The target is a type II toxin-antitoxin mRNA interferase toxin of the RelE/StbE family, from Thermodesulfobacteriota. Its sequence, possibly one domain of the protein, is: MVWTVKYTISFQKNVQKLDRSVQKKIKCFFEQTELIENPRQKGKPLTANLSGLWRYRIEDYRIICEIQDSEMIVLALRVGHRDKVYKKSFT

The starting binder is a 116-residue nanobody: EVQLQASGGGLVQAGGSLRLSCAASRSDYFIAKMGWYRQAPGKQRELVASIIGIRNTNYPDSVKGRFAISRDNAENTVYLQMNSLKPEDTAVYYCNTINEGGEEFWGQGTQVTVSS

Predicted starting complex, target first:
């Protein structure tokens, strides 16, 4: 059984802003046999009030996905550079 | 900073329908979770609908089956379809968003009034 990776329009716009070498690395990442056979073998779940989303890391980039088990789809939502993905909260 | 613009409220007779929309000011800002809340005079603000990702929705029993949340990720816009409206649905409706870093932003409310 293999999973299908799909991209939102927002993700596609997001990717188009990146260097072509990075775009190619993202494409190759999602074509890996290990990922399309078991999408949760890589990456980590998001937690707290964002529970239900999944995050992959590709070098200095992070990709936010929604894993749709019933359709066997990995839906890529957002890619961003590690330093600009989010602002950490401090106590 | 993300600014939220809510619209679509108004006056409607019981049994009627309304569709609310809430648009974020920045399309380049990722919004991980979107939701709608309402507050009637003298009551606490309560969740009406939320969506995380594309399709993970949540509703309280008071509106389940009558209200539907959806989102357009390309425009960072969330919608609330409200059907079979009742006088007890009368409230100011607020949208909010939560980004991937956990920051929460609130829109200005839109008044929904359901007459009997």
């Amino acid at each position: 059984m293999v999973w299908t990776v799909k991209y939102t329009i927002s993700f596609q716009k997001n990717v188009q802003k990146l260097d072509r070498s990075v775009q190619k690395k993202i494409k190759c990442f999602f074509e890996q046999t290990e990922l399309i056979e078991n999408p949760r073998q890589k990456g980590k779940p998001l937690t707290a009030n964002l529970s239900g989303l999944w995050r992959y890391r590709i070098e200095d980039y992070r990709i936010i996905c929604e894993i749709q088990d019933s359709e066997m789809i990995v839906l890529a939502l957002r890619v961003g550079h590690r330093d600009k993905v989010y602002k950490k909260s401090f106590t | 900073e993300v600014q939220l613009q809510a619209s679509g409220g108004g006056l409607v007779q019981a049994g009627g329908s309304l569709r609310l929309s809430c648009a974020a000011s920045r399309s380049d800002y990722f919004i991980a979770k979107m939701g709608w809340y309402r507050q009637a005079p003298g009551k606490q603000r309560e969740l009406v609908a939320s969506i995380i990702g594309i399709r993970n929705t949540n509703y309280p029993d008071s509106v389940k089956g009558r209200f539907a949340i959806s989102r357009d990720n390309a425009e960072n816009t969330v919608y609330l379809q409200m059907n079979s409206l009742k006088p007890e649905d009368t409230a100011v409706y607020y949208c909010n968003t939560i980004n991937e870093g956990g920051e929460e932003f609130w829109g200005q409310g839109t008044q929904v009034t359901v007459s009997s």

The site on the target spans strands (L53, R62, I64, E66, I67, Q68, L75, L77, R78), loops (T8, L46, N49 to G52) and helical residues I9 and S10. Numbering runs sequentially along each chain, without an antibody scheme.

Every structure and binding outcome here is computed, with nothing measured in the lab. Each variant is compared with the baseline, the best design so far. That is initially the starting nanobody, which the prediction cannot place reliably on the target.

## Variant 1: positions 30 and 32

F30->Q and A32->L trade an aromatic ring for an amide and enlarge a small side chain in CDR1. Neither original residue has known contacts.

The predicted affinity is compromised. The nanobody still has no dependable placement, so contacts cannot say why.

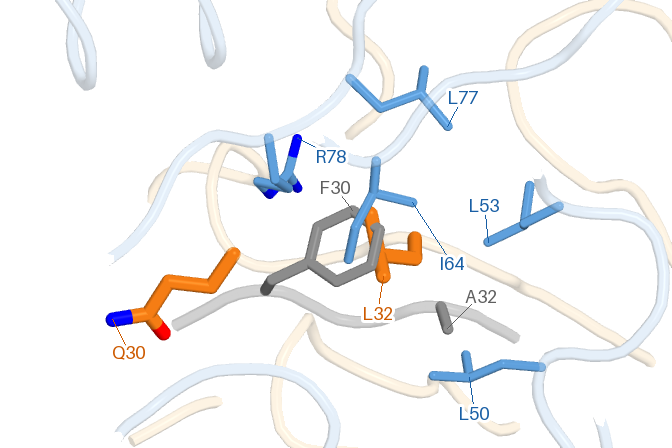
F30->Q and A32->L near target L50, L53, I64 and L77, with old side chains gray, new ones orange and target residues blue. In every panel, a dashed line is a polar contact in that particular model; the text goes by what most predictions agree on, which may be fewer bonds.

## Variant 2: positions 54 and 55

In CDR2, also without established contacts, I54->R adds a positive charge and R55->Y swaps its neighbor's charge for a ring.

As far as modelled binding goes, the pair is detrimental. No clear binding mode emerges to explain it.

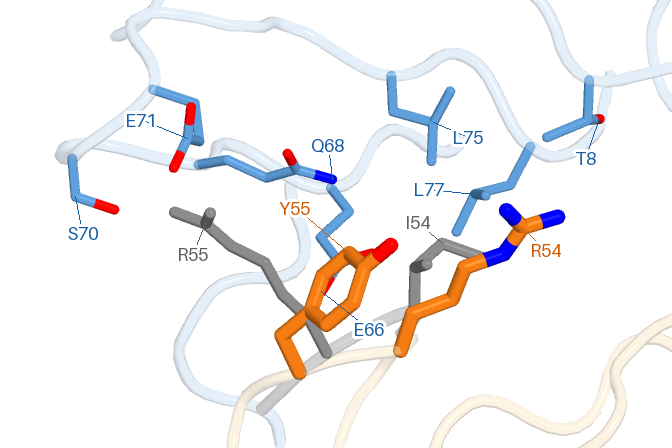
I54->R and R55->Y with target T8, E66, L75 and L77.

## Variant 3: positions 33 and 55

K33->D reverses a charge in CDR1, and R55->G removes a CDR2 side chain. Both original residues lack known partners.

This is a predicted loss for binding. The placement stays uncertain, leaving the cause open and the starting sequence as the baseline.

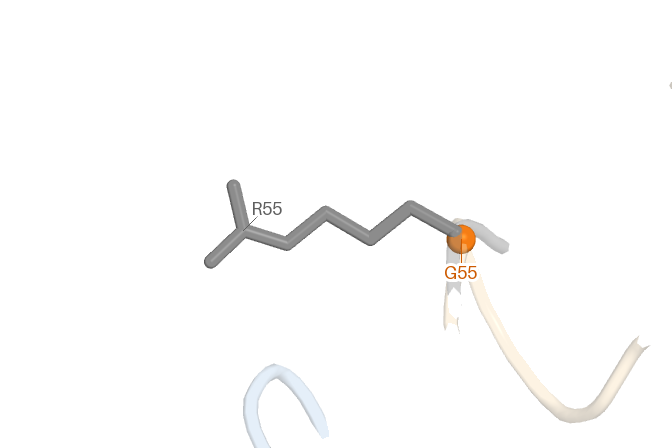
R55->G, with the old binder laid onto the new pose and no target residue close enough to draw.

## Variant 4: positions 55 and 101

R55->T puts a short hydroxyl-bearing side chain in CDR2, while G101->N adds an amide to CDR3. Again, there are no earlier contacts to consult.

Computed affinity improves greatly, and both substitutions enter the baseline. A defined pose appears, with T55 hydrogen bonding to target E66 through both backbone and side chain, and N101 resting against target V85. Threonine may suit E66 by holding a hydrogen bond donor close to the backbone, though either substitution could drive the gain.

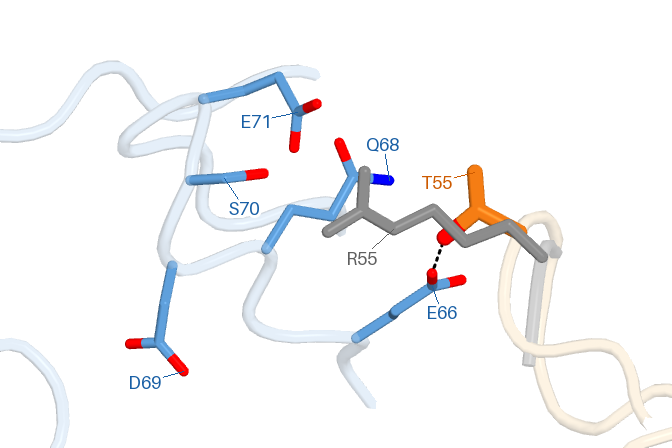
R55->T beside target E66, Q68 and D69.

## Variant 5: positions 54 and 102

I54->L alters a residue that lies against target L75 and L77 and makes a backbone hydrogen bond to target E66. G102->D changes a glycine whose backbone bonds to target N49.

Predicted binding is much weaker, and the pose becomes unreliable. Moving isoleucine's branch point may spoil the fit, or aspartate may not tolerate a backbone shape that glycine allows.

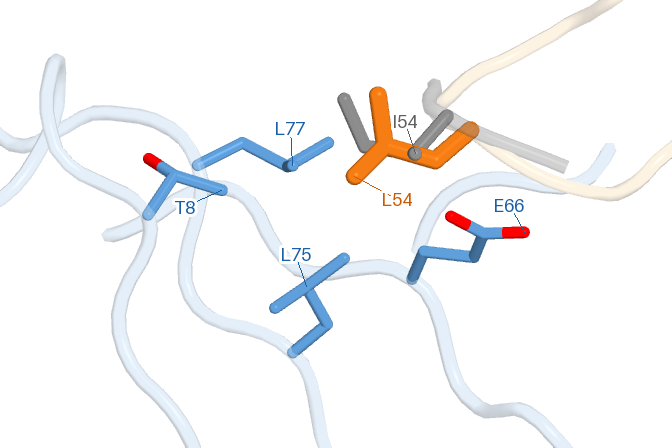
I54->L with target T8, E66, L75 and L77.

## Variant 6: positions 32 and 98

A32->E adds an acid where alanine grazes target L50 and L53. I98->L reshapes a CDR3 side chain that leans on target N49 and L50.

The expected affinity is severely compromised, with no trustworthy pose left. Burying a carboxylate beside leucines is a plausible cost, although the change at 98 may also matter.

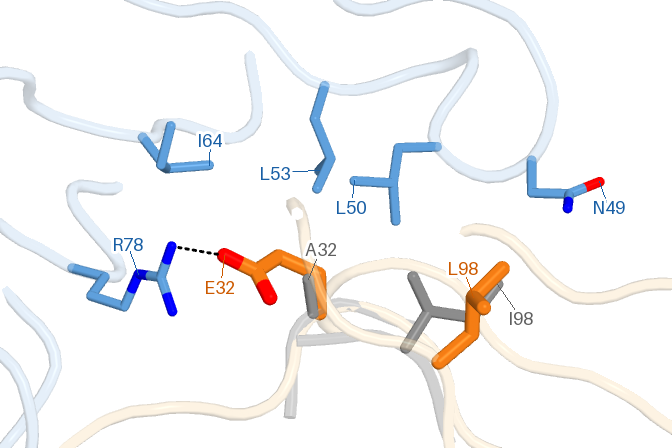
A32->E and I98->L near target N49, L50 and L53.

## Variant 7: positions 33 and 53

K33->R modifies a residue that just reaches target N49. G53->V fills out a glycine in faint contact with target L53, E66 and L77.

For modelled binding, these substitutions are highly detrimental. The nanobody no longer settles in place. A light contact need not mean spare room, and valine may crowd the target or strain CDR2.

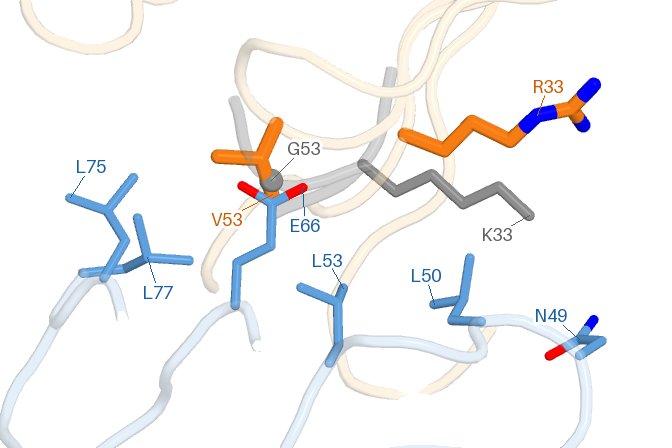
K33->R and G53->V with target N49, L53, E66 and L77.

## Variant 8: positions 29, 30 and 56

Y29->D replaces a residue with no consistent target contact. F30->Y adds a hydroxyl to a ring lying on target L77 and R78, and N56->R lengthens a residue that brushes target E66.

The trio is a predicted gain for binding and is carried forward. Y30 now also reaches target I64, R56 hydrogen bonds to the backbone of target S51, and D29 sits lightly by target R62, R78 and K84, whose positive charge probably suits it.

The pose shifts too. Binder D28 gains a backbone bond to target R62, A32 settles on target L50, and T55 trades its backbone bond to target E66 for packing. Binder I98 leaves target N49, and E100 loses a salt bridge to target R78. No single substitution can claim the gain.

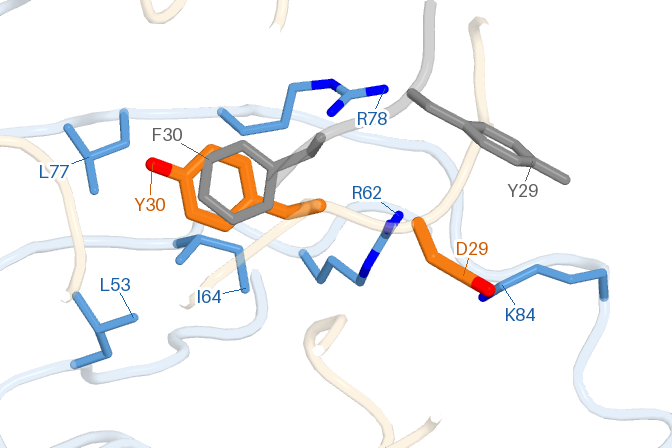
Y29->D and F30->Y near target R62, I64, L77 and R78, with the old binder laid onto the new pose.

## Variant 9: positions 28 and 54

D28->L removes an acid whose backbone bonds to target R62 and R78. I54->Y puts a large ring where isoleucine meets target E66, L75 and L77.

Computed affinity falls far below the baseline, and the pose dissolves. Tyrosine may be too bulky here, while leucine gives up a charge suited to the arginines.

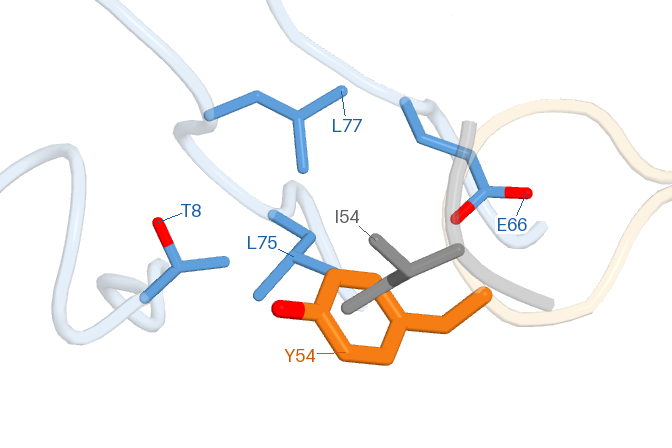
I54->Y with target T8, E66, L75 and L77.

## Variant 10: positions 29 and 32

D29->F replaces the acid at the edge of target R62, R78 and K84. A32->Y enlarges the alanine against target L50.

Binding is predicted to be much weaker. F29 finds no lasting partner, while Y32 reaches target L50, L53, I64 and R78. The pose moves, adding hydrogen bonds from binder K33 and T55 but costing D28 its backbone bonds and Y30 its contact with target I64. The new ring may gain its contacts by displacing better ones.

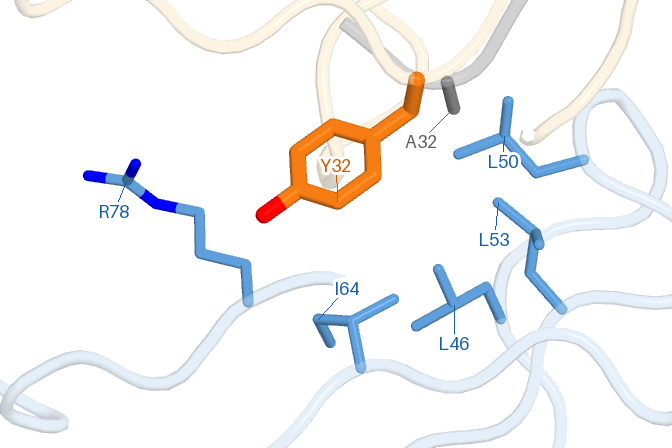
A32->Y among target L50, L53, I64 and R78.

## Variant 11: positions 30, 52 and 54

Y30->F removes the hydroxyl from the ring on target I64, L77 and R78. I52->L alters a contact with target L50 and L53, and I54->P changes the residue on target E66, L75 and L77.

The modelled affinity is badly compromised. F30 keeps the same partners and L52 adds target G52, but P54 retains only target L77. Proline has no backbone NH to donate, which may explain the missing bond to target E66.

In the shifted pose, binder R56 leaves target S51 for a salt bridge with E66, and binder D28 loses target R62. The blame cannot be divided among the substitutions.

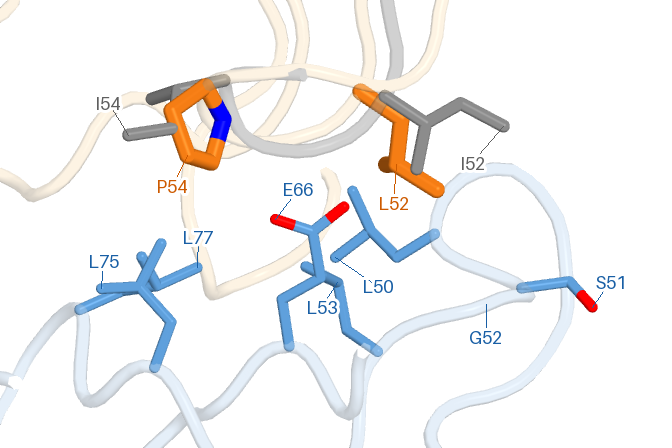
I52->L and I54->P with target L50, L53, E66 and L77.

## Variant 12: positions 27 and 54

S27->G trims a serine that skims target R78. I54->M puts a flexible, unbranched chain in place of the isoleucine on target E66, L75 and L77.

As far as predicted binding goes, this is very detrimental. M54 keeps target E66 and L75 but loses L77, and G27 only grazes target K88. The pose slides, bringing CDR3 to target N49 while binder D28 and Y30 lose target R62 and I64 respectively. Both substitutions add flexibility, which may loosen the loops.

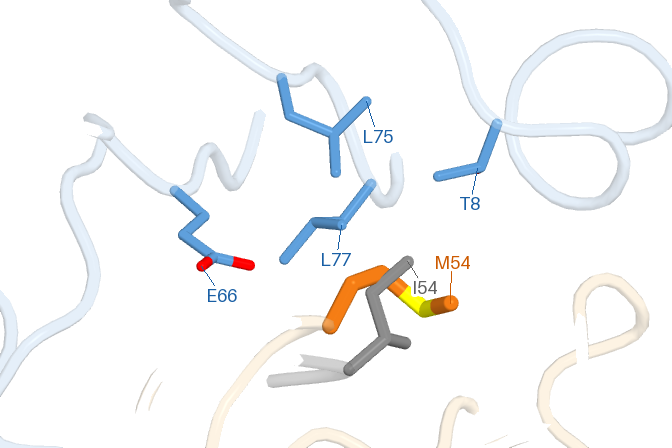
I54->M with target T8, E66, L75 and L77.

## Variant 13: positions 52, 98 and 99

I52->S shrinks the side chain covering target L50 and L53. I98->T changes a residue currently without a stable contact, and N99->D charges one that lightly touches target L50.

The result is a large predicted loss for binding, with no reliable placement. All three make the surroundings of a leucine patch more polar, which probably weakens hydrophobic packing.

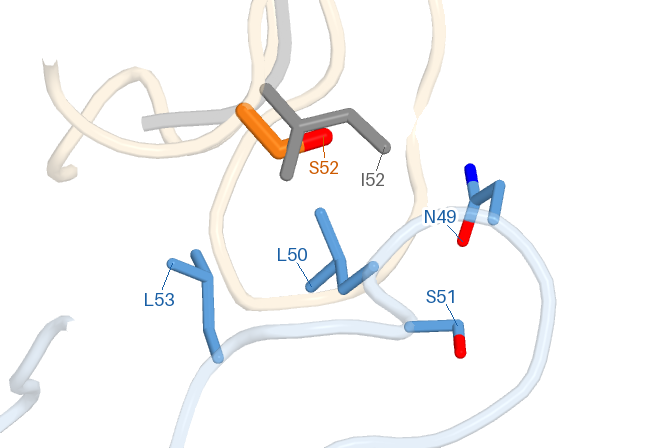
I52->S near target N49, L50, S51 and L53.

## Variant 14: positions 54 and 99

I54->V takes one carbon from the residue on target E66, L75 and L77. N99->L makes the marginal neighbor of target L50 hydrophobic.

Expected affinity improves, and both substitutions join the baseline. V54 lets go of target L75 but keeps L77 and the backbone bond to E66. L99 still only brushes target L50, and binder R56 now rests on target G52. Valine preserves branching next to the backbone, and leucine may suit the nonpolar surroundings, but their contributions are not separated.

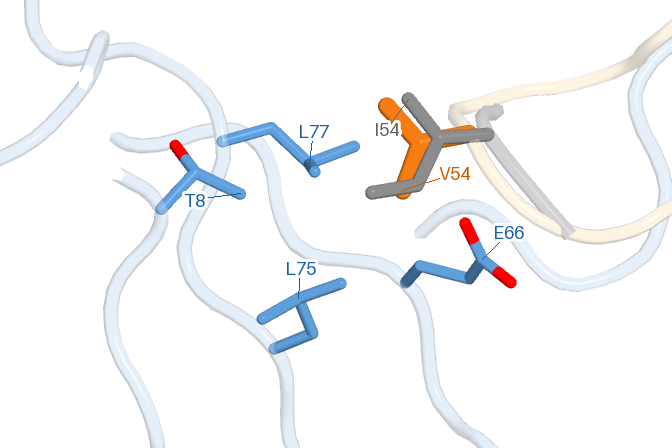
I54->V with target T8, E66, L75 and L77.

## Variant 15: positions 28, 29 and 54

D28->E lengthens the acid whose backbone bonds to target R62. D29->G removes a side chain loosely touching target R62 and R78, and V54->P replaces the valine on target E66 and L77.

Predicted binding is about the same, so the baseline stays. E28 makes backbone bonds to both arginines and lies against target K84, while G29 remains peripheral. P54 touches target E66 and L77 without the hydrogen bond, and binder E100 gains target V85 and Y86. These gains may offset the lost bond. Proline at 54 is evidently tolerable in this combination.

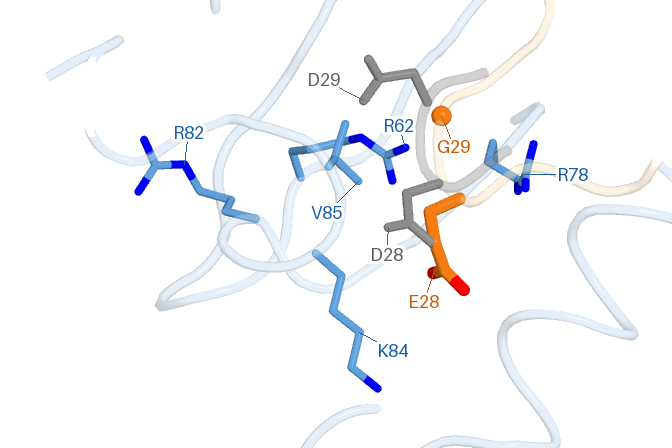
D28->E and D29->G near target R62, R78, K84 and V85.

## Variant 16: positions 30, 54 and 98

Y30->D replaces the ring on target I64, L77 and R78. V54->I restores isoleucine beside target E66 and L77, and I98->D changes a residue now resting on target L50.

Computed affinity is sharply compromised, and the pose is lost. Isoleucine served at 54 in earlier baselines, so the likelier culprits are the acids placed against hydrophobic surfaces.

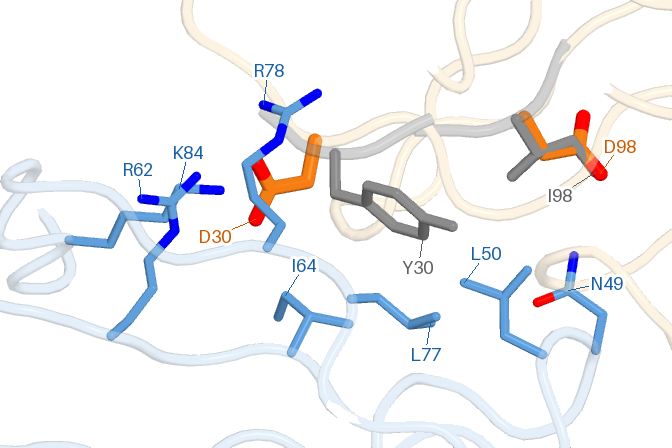
Y30->D and I98->D near target L50, I64, L77 and R78, with the variant laid onto the earlier design's pose.

## Variant 17: positions 27, 33 and 98

S27->D adds an acid where serine skims target R78. K33->N and I98->V shorten side chains that lie against target L50.

For modelled binding, the combination is strongly detrimental, leaving no dependable pose. The shorter side chains may uncover target L50, though an effect from D27 cannot be excluded.

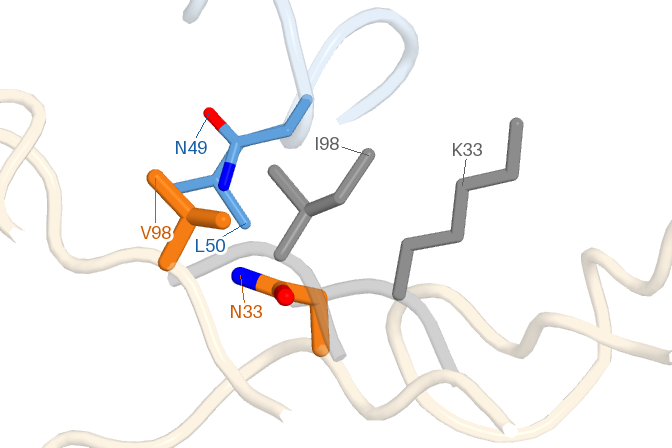
K33->N and I98->V beside target N49 and L50.

## What the target wants

The best design is variant 14, carrying Y29->D, F30->Y, I54->V, R55->T, N56->R, N99->L and G101->N. It is predicted to bind far better than the start, with moderate confidence in its interface.

Its sequence is: EVQLQASGGGLVQAGGSLRLSCAASRSDDYIAKMGWYRQAPGKQRELVASIIGVTRTNYPDSVKGRFAISRDNAENTVYLQMNSLKPEDTAVYYCNTILENGEEFWGQGTQVTVSS

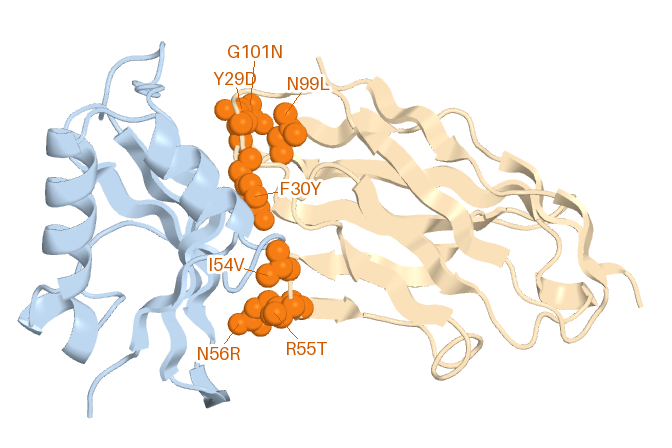
The whole final complex, with the target pale blue, the binder pale orange and side chains that differ from the start as orange spheres.

The predictions favor a close hydrophobic fit around target L50 and L53. Binder I52 covers both, with a small A32, a long K33 and I98 also meeting L50. On the target's strands, they favor an aromatic residue at binder position 30 over I64, L77 and R78, and a compact, beta-branched one at 54 against L77, with proline tolerated in one combination.

Polar contacts frame this core. Binder T55 and the backbone of V54 hydrogen bond to target E66, while R56 rests on target G52. Target R62 takes a backbone bond from binder D28 and a salt bridge from E100, so acids appear well suited to that edge.

The predictions disfavor enlarging binder positions 32 and 53, putting long or bulky side chains at 54, and making 30, 52 or 98 small and polar. Even isoleucine-to-leucine swaps appear only in losing variants. Since every variant combines substitutions, these preferences are inferences from patterns, and none is established for a single position alone.